The target is a DNA-binding HxlR family transcriptional regulator from Methanococcus voltae.

Target sequence: MIKLLARKNVRKILDILEQEKELYFREISKNTGINTGNLSEDLNKLYYKGLVSKRSEDIEKNLPKVYYSITDLGKDALSIYQDVDLLEQKCVGCGQLGLTDDSNDTFDGVINSRR

Starting minibinder sequence: SRRREYYRRRLRRYARYIYRRYGKDVAAVENMSDEELIDAVEYYAAQEFGFFSREIFDLIDLFEEEQ

Folding the sequences together gives this model.
């Protein structure tokens, strides 16, 4: 599970499927900017783990589509990313902003007054 | 372009294979527009995950990028 959620594009896929309710494959690719080759790999993993579901139109229909939706488990995974965002906000030295303790007052004064 | 026509021929070849494999009317593939070809191969690629599906999706990417 955690290795899947750490993949580059997984959050974007789950986000768009929560926003749009249901999309077919090419709509997901266009809305996320993920090429269809990479998208297929991530959707397959998400489907296998139960984070997304598939609804296939009848094969006898003319040009049937496969639609993807987020599941309740997929929504739970999105809440994990939100908790990670909160943790990253508490980690002042994480990433590119290596703030020192001496700099905290400067940031509070400037950032708070600027909004 | 010559590349776009090459990719279109490959998409149509995949569509014929898929329709034959699943017992659909293969002659219908010859009259498909570019959008219909993509829709046809995408549906079956989305049903069958794996190496074959990845090659189809990569071909769709190449075709859509080529003008």

All structures and binding effects described here are computed predictions, not experimental measurements.

## Mutant 1

The binder's Ala46, in helix 3, touches target Val66 and hydrogen-bonds through its backbone to target Lys54. What does Ala46→Leu do?

It is predicted to boost binding, and this mutant becomes the template, the design on which mutations are made. Leucine reaches target Phe25 as well as Val66, probably filling out a hydrophobic patch.

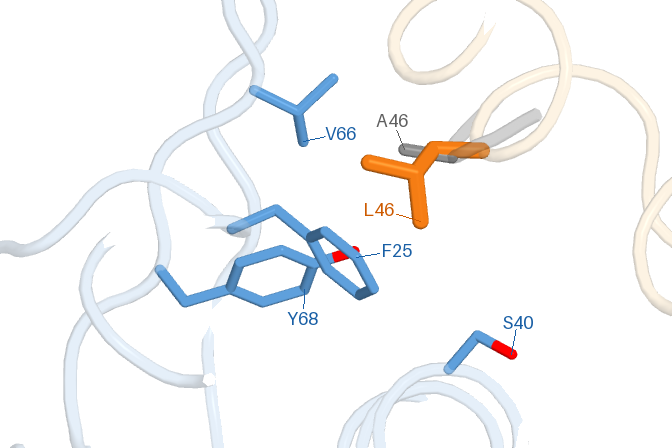
Ala46→Leu, with the old side chain gray, the new one orange, and target Phe25, Ser40, Val66 and Tyr68 blue. Dashes in these pictures mark polar contacts in a single prediction; the text follows the consensus of the predictions, so the two can differ.

## Mutant 2

In binder helix 3, Glu35 forms a salt bridge with target Arg26, which binder Ile38 grazes. How do Glu35→Asp and Ile38→Leu fare?

The mutant is expected to be a stronger binder and becomes the template. Asp35 keeps the bridge and Leu38 remains peripheral, so the contacts leave the gain unexplained.

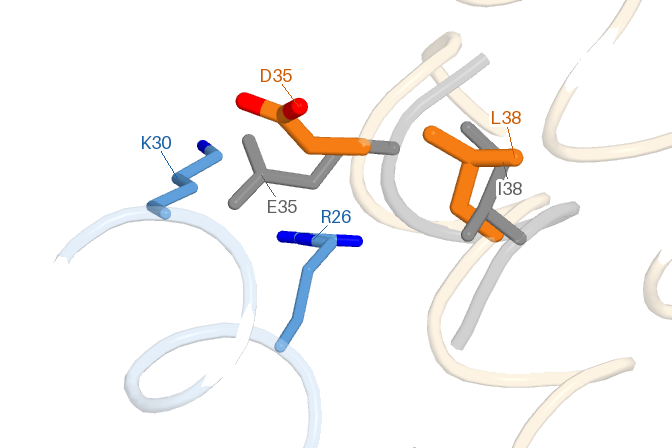
Glu35→Asp and Ile38→Leu beside target Arg26 and Lys30.

## Mutant 3

Binder Ala40 (helix 3) brushes target Leu63, while binder Arg54 (helix 4) brushes target Gly37 and Glu41. What follows from Ala40→Leu with Arg54→Gln?

The pair is predicted to diminish binding and is dropped. Both new residues make only faint contact, offering no clear cause.

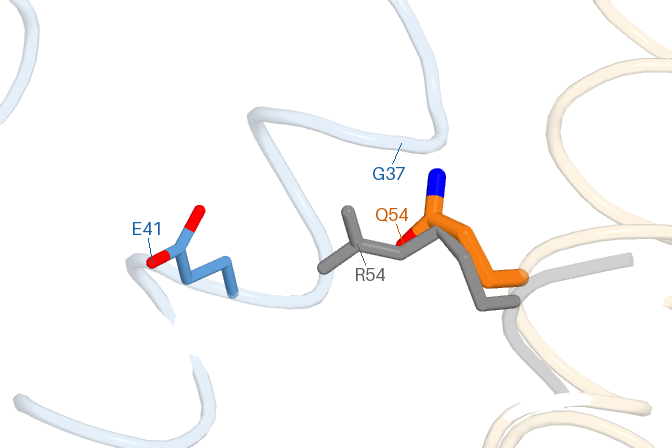
Arg54→Gln near target Gly37 and Glu41.

## Mutant 4

In binder helix 3, Tyr43 lies against target Ile59, Pro64, Lys65 and Val66 and hydrogen-bonds to the target's Glu57 backbone. Binder Gln47 hydrogen-bonds to target Ser56. What about Tyr43→Ser with Gln47→Leu?

A much weaker binder is expected, so the template stands. No reliable bound arrangement emerges. Losing the ring, the hydrogen bonds or both may be responsible.

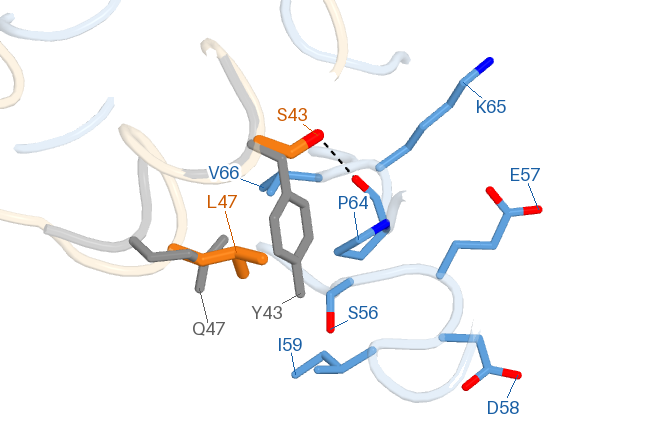
Tyr43→Ser and Gln47→Leu among target Ser56, Glu57, Ile59 and Pro64.

## Mutant 5

Binder Asp35 forms a salt bridge with target Arg26. What is the effect of Asp35→Gln?

This mutation is predicted to diminish binding, and Asp35 stays. Neutral glutamine still touches the arginine but cannot form the bridge, suggesting that the charge matters.

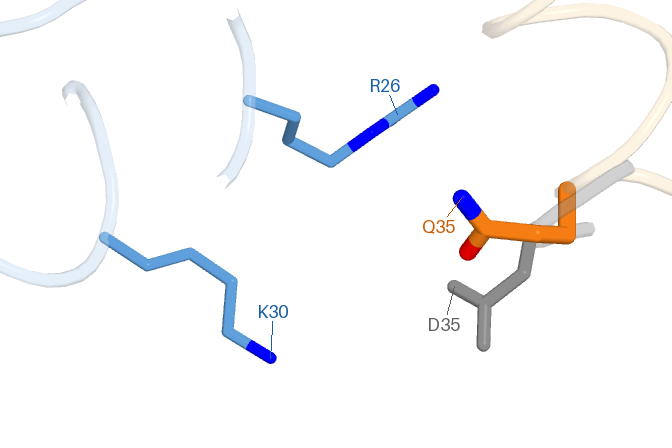
Asp35→Gln beside target Arg26 and Lys30.

## Mutant 6

Binder Asp39 (helix 3) forms salt bridges with target Arg26 and Lys65, while binder Glu64 (helix 4) has no lasting contact. What happens with Asp39→Gln and Glu64→Leu?

Together they are predicted to boost binding, and both enter the template. Gln39 meets target Leu63 and hydrogen-bonds to the target's Pro64 backbone, while Leu64 skims target Thr36. A snug fit to the target loop may outweigh the lost bridges.

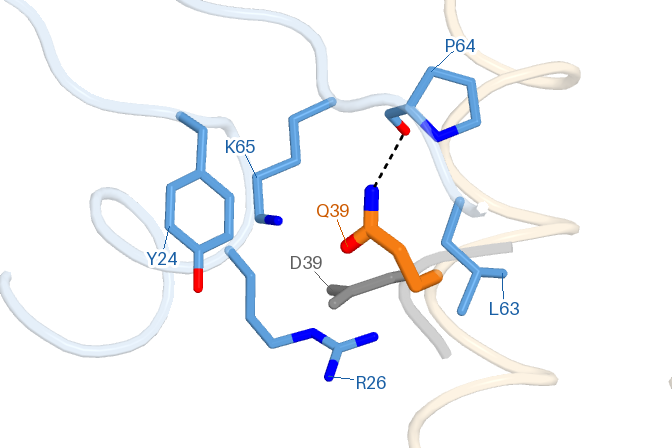
Asp39→Gln among target Arg26, Leu63, Pro64 and Lys65.

## Mutant 7

In this template, binder Arg54 hydrogen-bonds to the target's Gly37 backbone and Asn38, and pairs with target Glu41. How does Arg54→Leu compare?

Binding is predicted to be essentially unchanged, and the template keeps arginine. Leucine makes no consistent contact, so those polar interactions probably add little, perhaps because water competes for them.

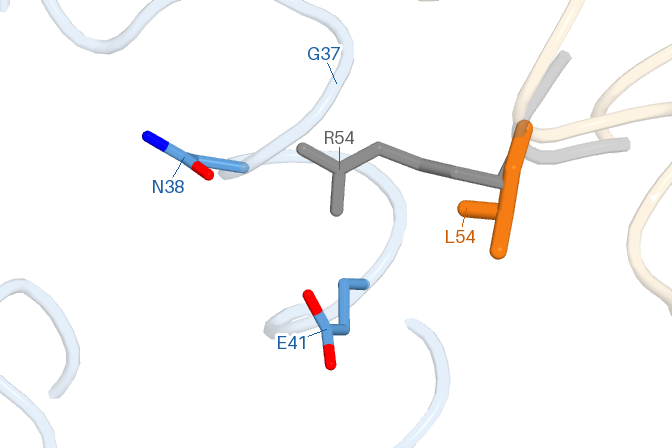
Arg54→Leu near target Gly37, Asn38 and Glu41.

## Mutant 8

Binder Gln39 engages target Leu63 and Pro64, whereas Phe49, in a binder loop, has no regular partner. What do Gln39→Trp and Phe49→Thr do?

They are predicted to diminish binding sharply, and neither is kept. Trp39 hydrogen-bonds to the target backbone at Leu63 and Pro64, but binder Tyr22 and Lys24 lose their hold on the same loop. The bulky ring may displace it, though Thr49 could also contribute.

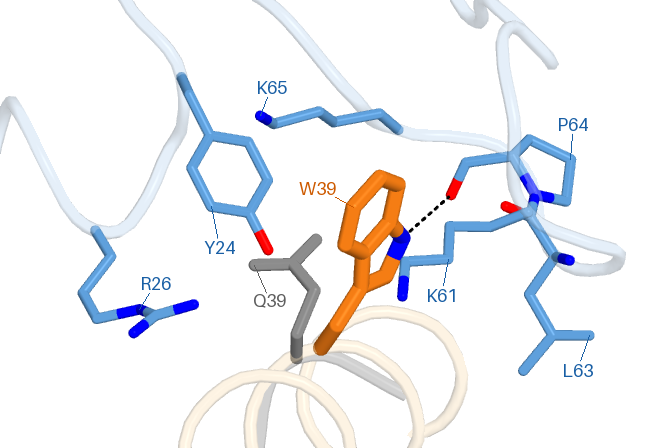
Gln39→Trp among target Lys61, Leu63, Pro64 and Lys65.

## Mutant 9

Binder Glu42 (helix 3) rests on target Phe25 and Arg26, forming a salt bridge with the latter. Binder Asp58 (helix 4) makes no stable contact. How do Glu42→Ile and Asp58→Arg turn out?

A stronger binder is expected, and it becomes the template. Ile42 touches the same two residues, while Arg58 finds no partner. Isoleucine may better suit the phenyl ring and the arginine's hydrocarbon stem, but neither mutation is tested alone.

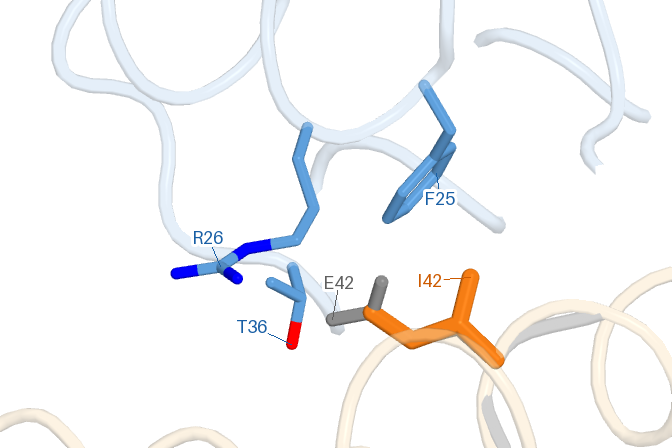
Glu42→Ile beside target Phe25, Arg26 and Thr36.

## Mutant 10

Binder Gln39 now contacts target Leu63 and Lys65, hydrogen-bonding to the former's backbone. What does the reversion Gln39→Asp bring?

It is predicted to diminish binding, so glutamine remains. Aspartate regains the salt bridge to target Arg26 but lets go of Leu63. Gripping the loop appears more useful here than pairing charges.

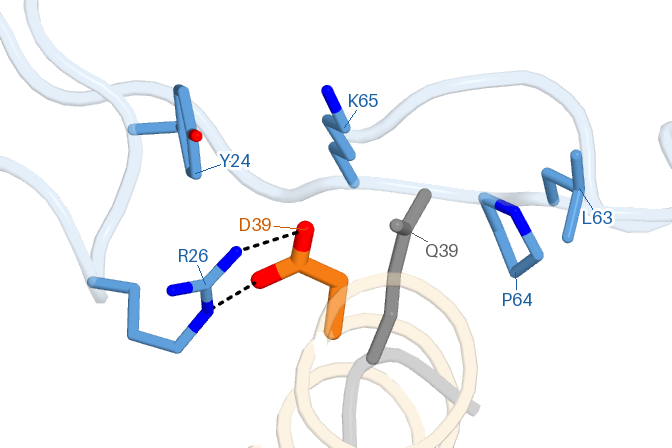
Gln39→Asp among target Arg26, Leu63 and Lys65.

## Mutant 11

In binder helix 3, Glu36 leans on target Leu63, and Leu46 on target Phe25 and Val66. What comes of Glu36→Gly with Leu46→Tyr?

This mutant is expected to be a far weaker binder and is discarded. Its placement on the target is uncertain. Tyrosine may crowd the patch, and glycine may loosen the helix.

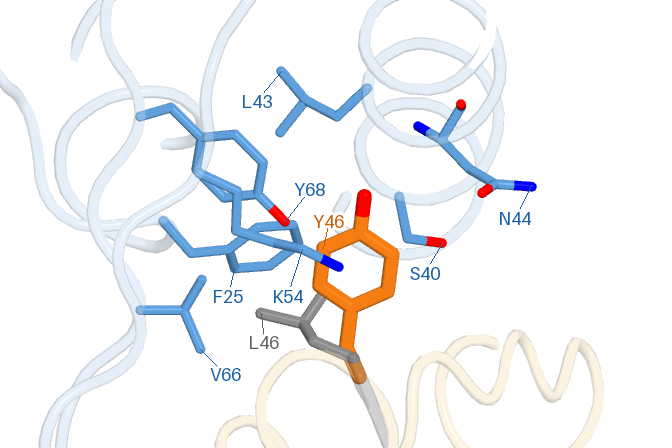
Leu46→Tyr, laid onto the template's pose, near target Phe25, Val66 and Tyr68.

## Mutant 12

Binder Leu38 grazes target Arg26, and binder Phe57 (helix 4) nestles against target Phe25, Thr36, Gly37 and Ser40. What if Leu38→Phe accompanies Phe57→Tyr?

The combination is predicted to diminish binding greatly, leaving the template unchanged. Phe38 settles against target Arg26, but Tyr57 loses target Phe25 and contacts along the target loop rearrange. Either the added hydroxyl or the new ring might shift the binder.

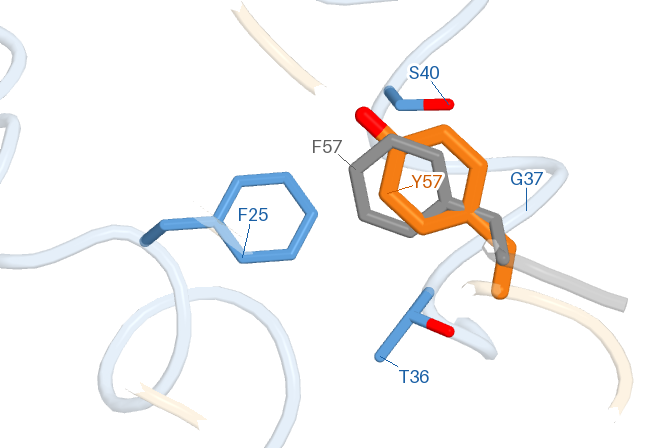
Phe57→Tyr among target Phe25, Thr36, Gly37 and Ser40.

## Mutant 13

Binder Tyr43 sits against the target loop around Ile59 and Pro64. Binder Asp61 (helix 4) touches target Asn35 and hydrogen-bonds to target Thr36 and Gly37. How do Tyr43→Lys and Asp61→Ser fare?

A much weaker binder is expected, and neither mutation is retained. There is no dependable model of the complex. Lysine probably cannot replace the ring, and serine may be too short for aspartate's hydrogen bonds.

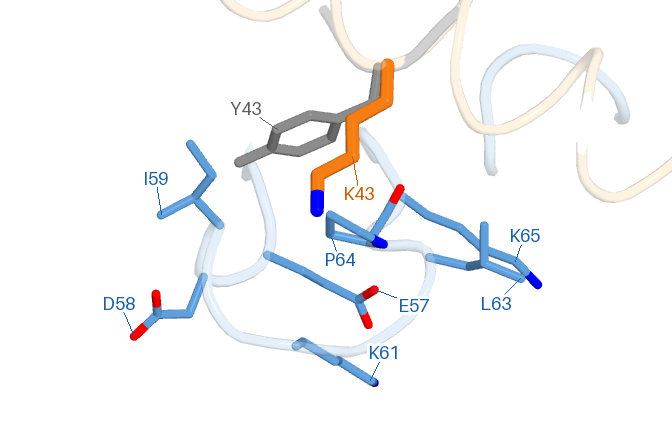
Tyr43→Lys, laid onto the template's pose, near target Glu57, Ile59, Pro64 and Lys65.

## Mutant 14

Binder Leu46 covers target Phe25 and Val66, while binder Asp61 bonds to target Thr36 and Gly37. What about Leu46→Met with Asp61→Ser?

These are predicted to diminish binding severely and are dropped. The binder again cannot be placed with confidence. Losing Asp61 is the common suspect, although methionine's part cannot be separated out.

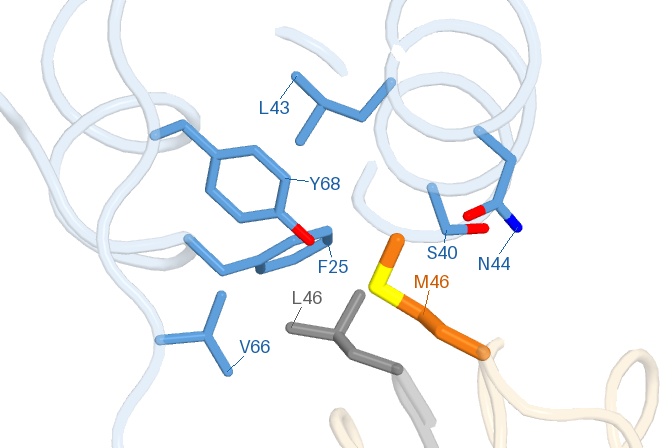
Leu46→Met near target Phe25, Val66 and Tyr68.

## Mutant 15

Binder Tyr6 (helix 1) has no persistent contact, while binder Tyr43 holds target Glu57, Ile59 and Pro64 through Val66. What results from Tyr6→Arg with Tyr43→Ser?

The mutant is expected to be a weaker binder, so both tyrosines stay. Ser43 touches target Leu63 and hydrogen-bonds to the target's Pro64 backbone, and binder helix 1 gains loop contacts. These apparently fall short of replacing the ring.

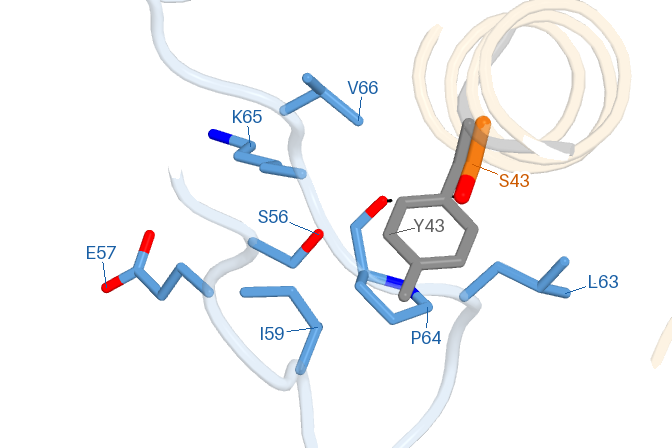
Tyr43→Ser among target Glu57, Ile59, Leu63 and Pro64.

## Mutant 16

Binder Tyr44 (helix 3) rests against target Ile59, and binder Leu64 skims target Arg26 and Thr36. What do Tyr44→Thr and Leu64→Gln change?

They are predicted to diminish binding, and the template stands. Thr44 loses Ile59 and only brushes target Leu63, while Gln64 stays marginal. The lost aromatic packing is a plausible cause.

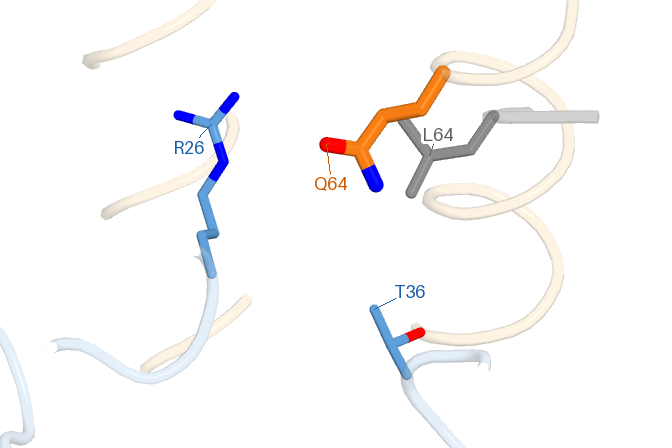
Leu64→Gln near target Arg26 and Thr36.

## Mutant 17

Binder Glu36 contacts target Leu63, while binder Phe51 (helix 4) has no steady partner. How does Glu36→Gln with Phe51→Pro compare?

The result is expected to be a stronger binder and becomes the template. Gln36 keeps the contact, Pro51 makes none, and binder Lys24 gains a hydrogen bond to the target's Lys61 backbone. A neutral amide may suit leucine better, or proline may steady the start of helix 4.

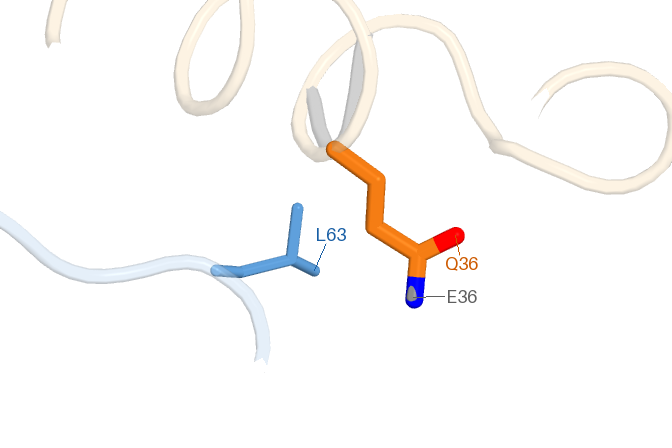
Glu36→Gln beside target Leu63.

## Mutant 18

Binder Tyr19 (helix 1) lightly touches target Leu63, as binder Leu38 does target Arg26. What follows from Tyr19→Glu and Leu38→Glu?

The pair is predicted to diminish binding greatly and is discarded. No trustworthy arrangement emerges, and such slight contacts hardly explain the loss. The new charges might disturb the binder's own fold.

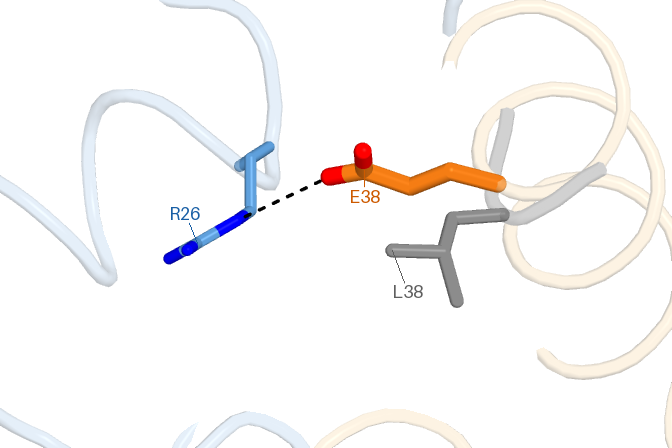
Leu38→Glu beside target Arg26.

## Mutant 19

Binder Asp35 pairs with target Arg26, and binder Phe57 covers target Phe25, Thr36, Gly37 and Ser40. What happens with Asp35→Trp and Phe57→Glu?

A far weaker binder is expected, so the template is retained. The bound position is unresolved, but removing both a salt bridge and aromatic packing probably costs too much.

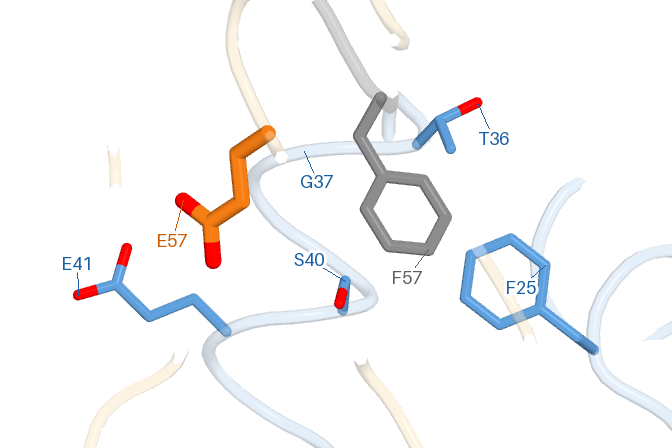
Phe57→Glu among target Phe25, Thr36, Ser40 and Glu41.

## What the target wants

The best design overall is mutant 17, expected to be a much stronger binder than the start, with a confidently modelled interface. It carries Glu35→Asp, Glu36→Gln, Ile38→Leu, Asp39→Gln, Glu42→Ile, Ala46→Leu, Phe51→Pro, Asp58→Arg and Glu64→Leu.

Final sequence: SRRREYYRRRLRRYARYIYRRYGKDVAAVENMSDDQLLQAVIYYALQEFGPFSREIFRLIDLFLEEQ

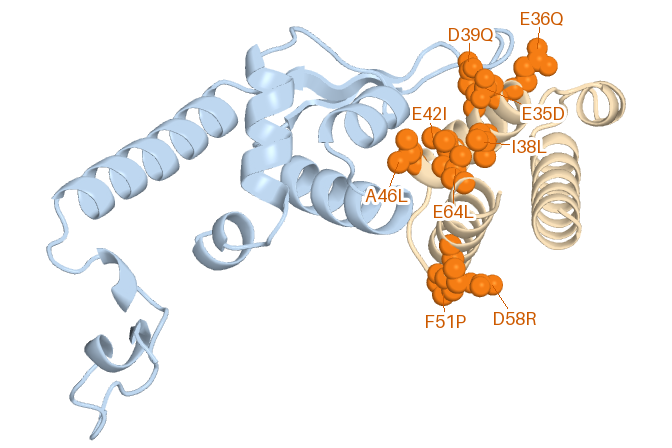
The final complex, with the target pale blue, the binder pale orange and side chains that differ from the start as orange spheres.

The predictions favor hydrophobic cover for target Phe25, supplied by binder Ile42, Leu46 and Phe57. Along the target loop from Glu57 to Lys65, they favor aromatic rings at binder positions 43 and 44 and neutral amides at 36 and 39, supported by binder Tyr22 and Lys24. They also favor acids at binder position 35, facing target Arg26, and at binder position 61, facing the target backbone at Thr36 and Gly37. Single mutations support the choices at 35, 39 and 46, while the rest are inferred from paired mutations and contacts. Binder position 54 tolerates losing its polar contacts.

The predictions disfavor aspartate at binder position 39 and glutamine at 35. Paired mutations further suggest avoiding bulky rings at 38, 39 and 46, more polar replacements for Phe57, and the loss of Tyr43, Tyr44 or Asp61.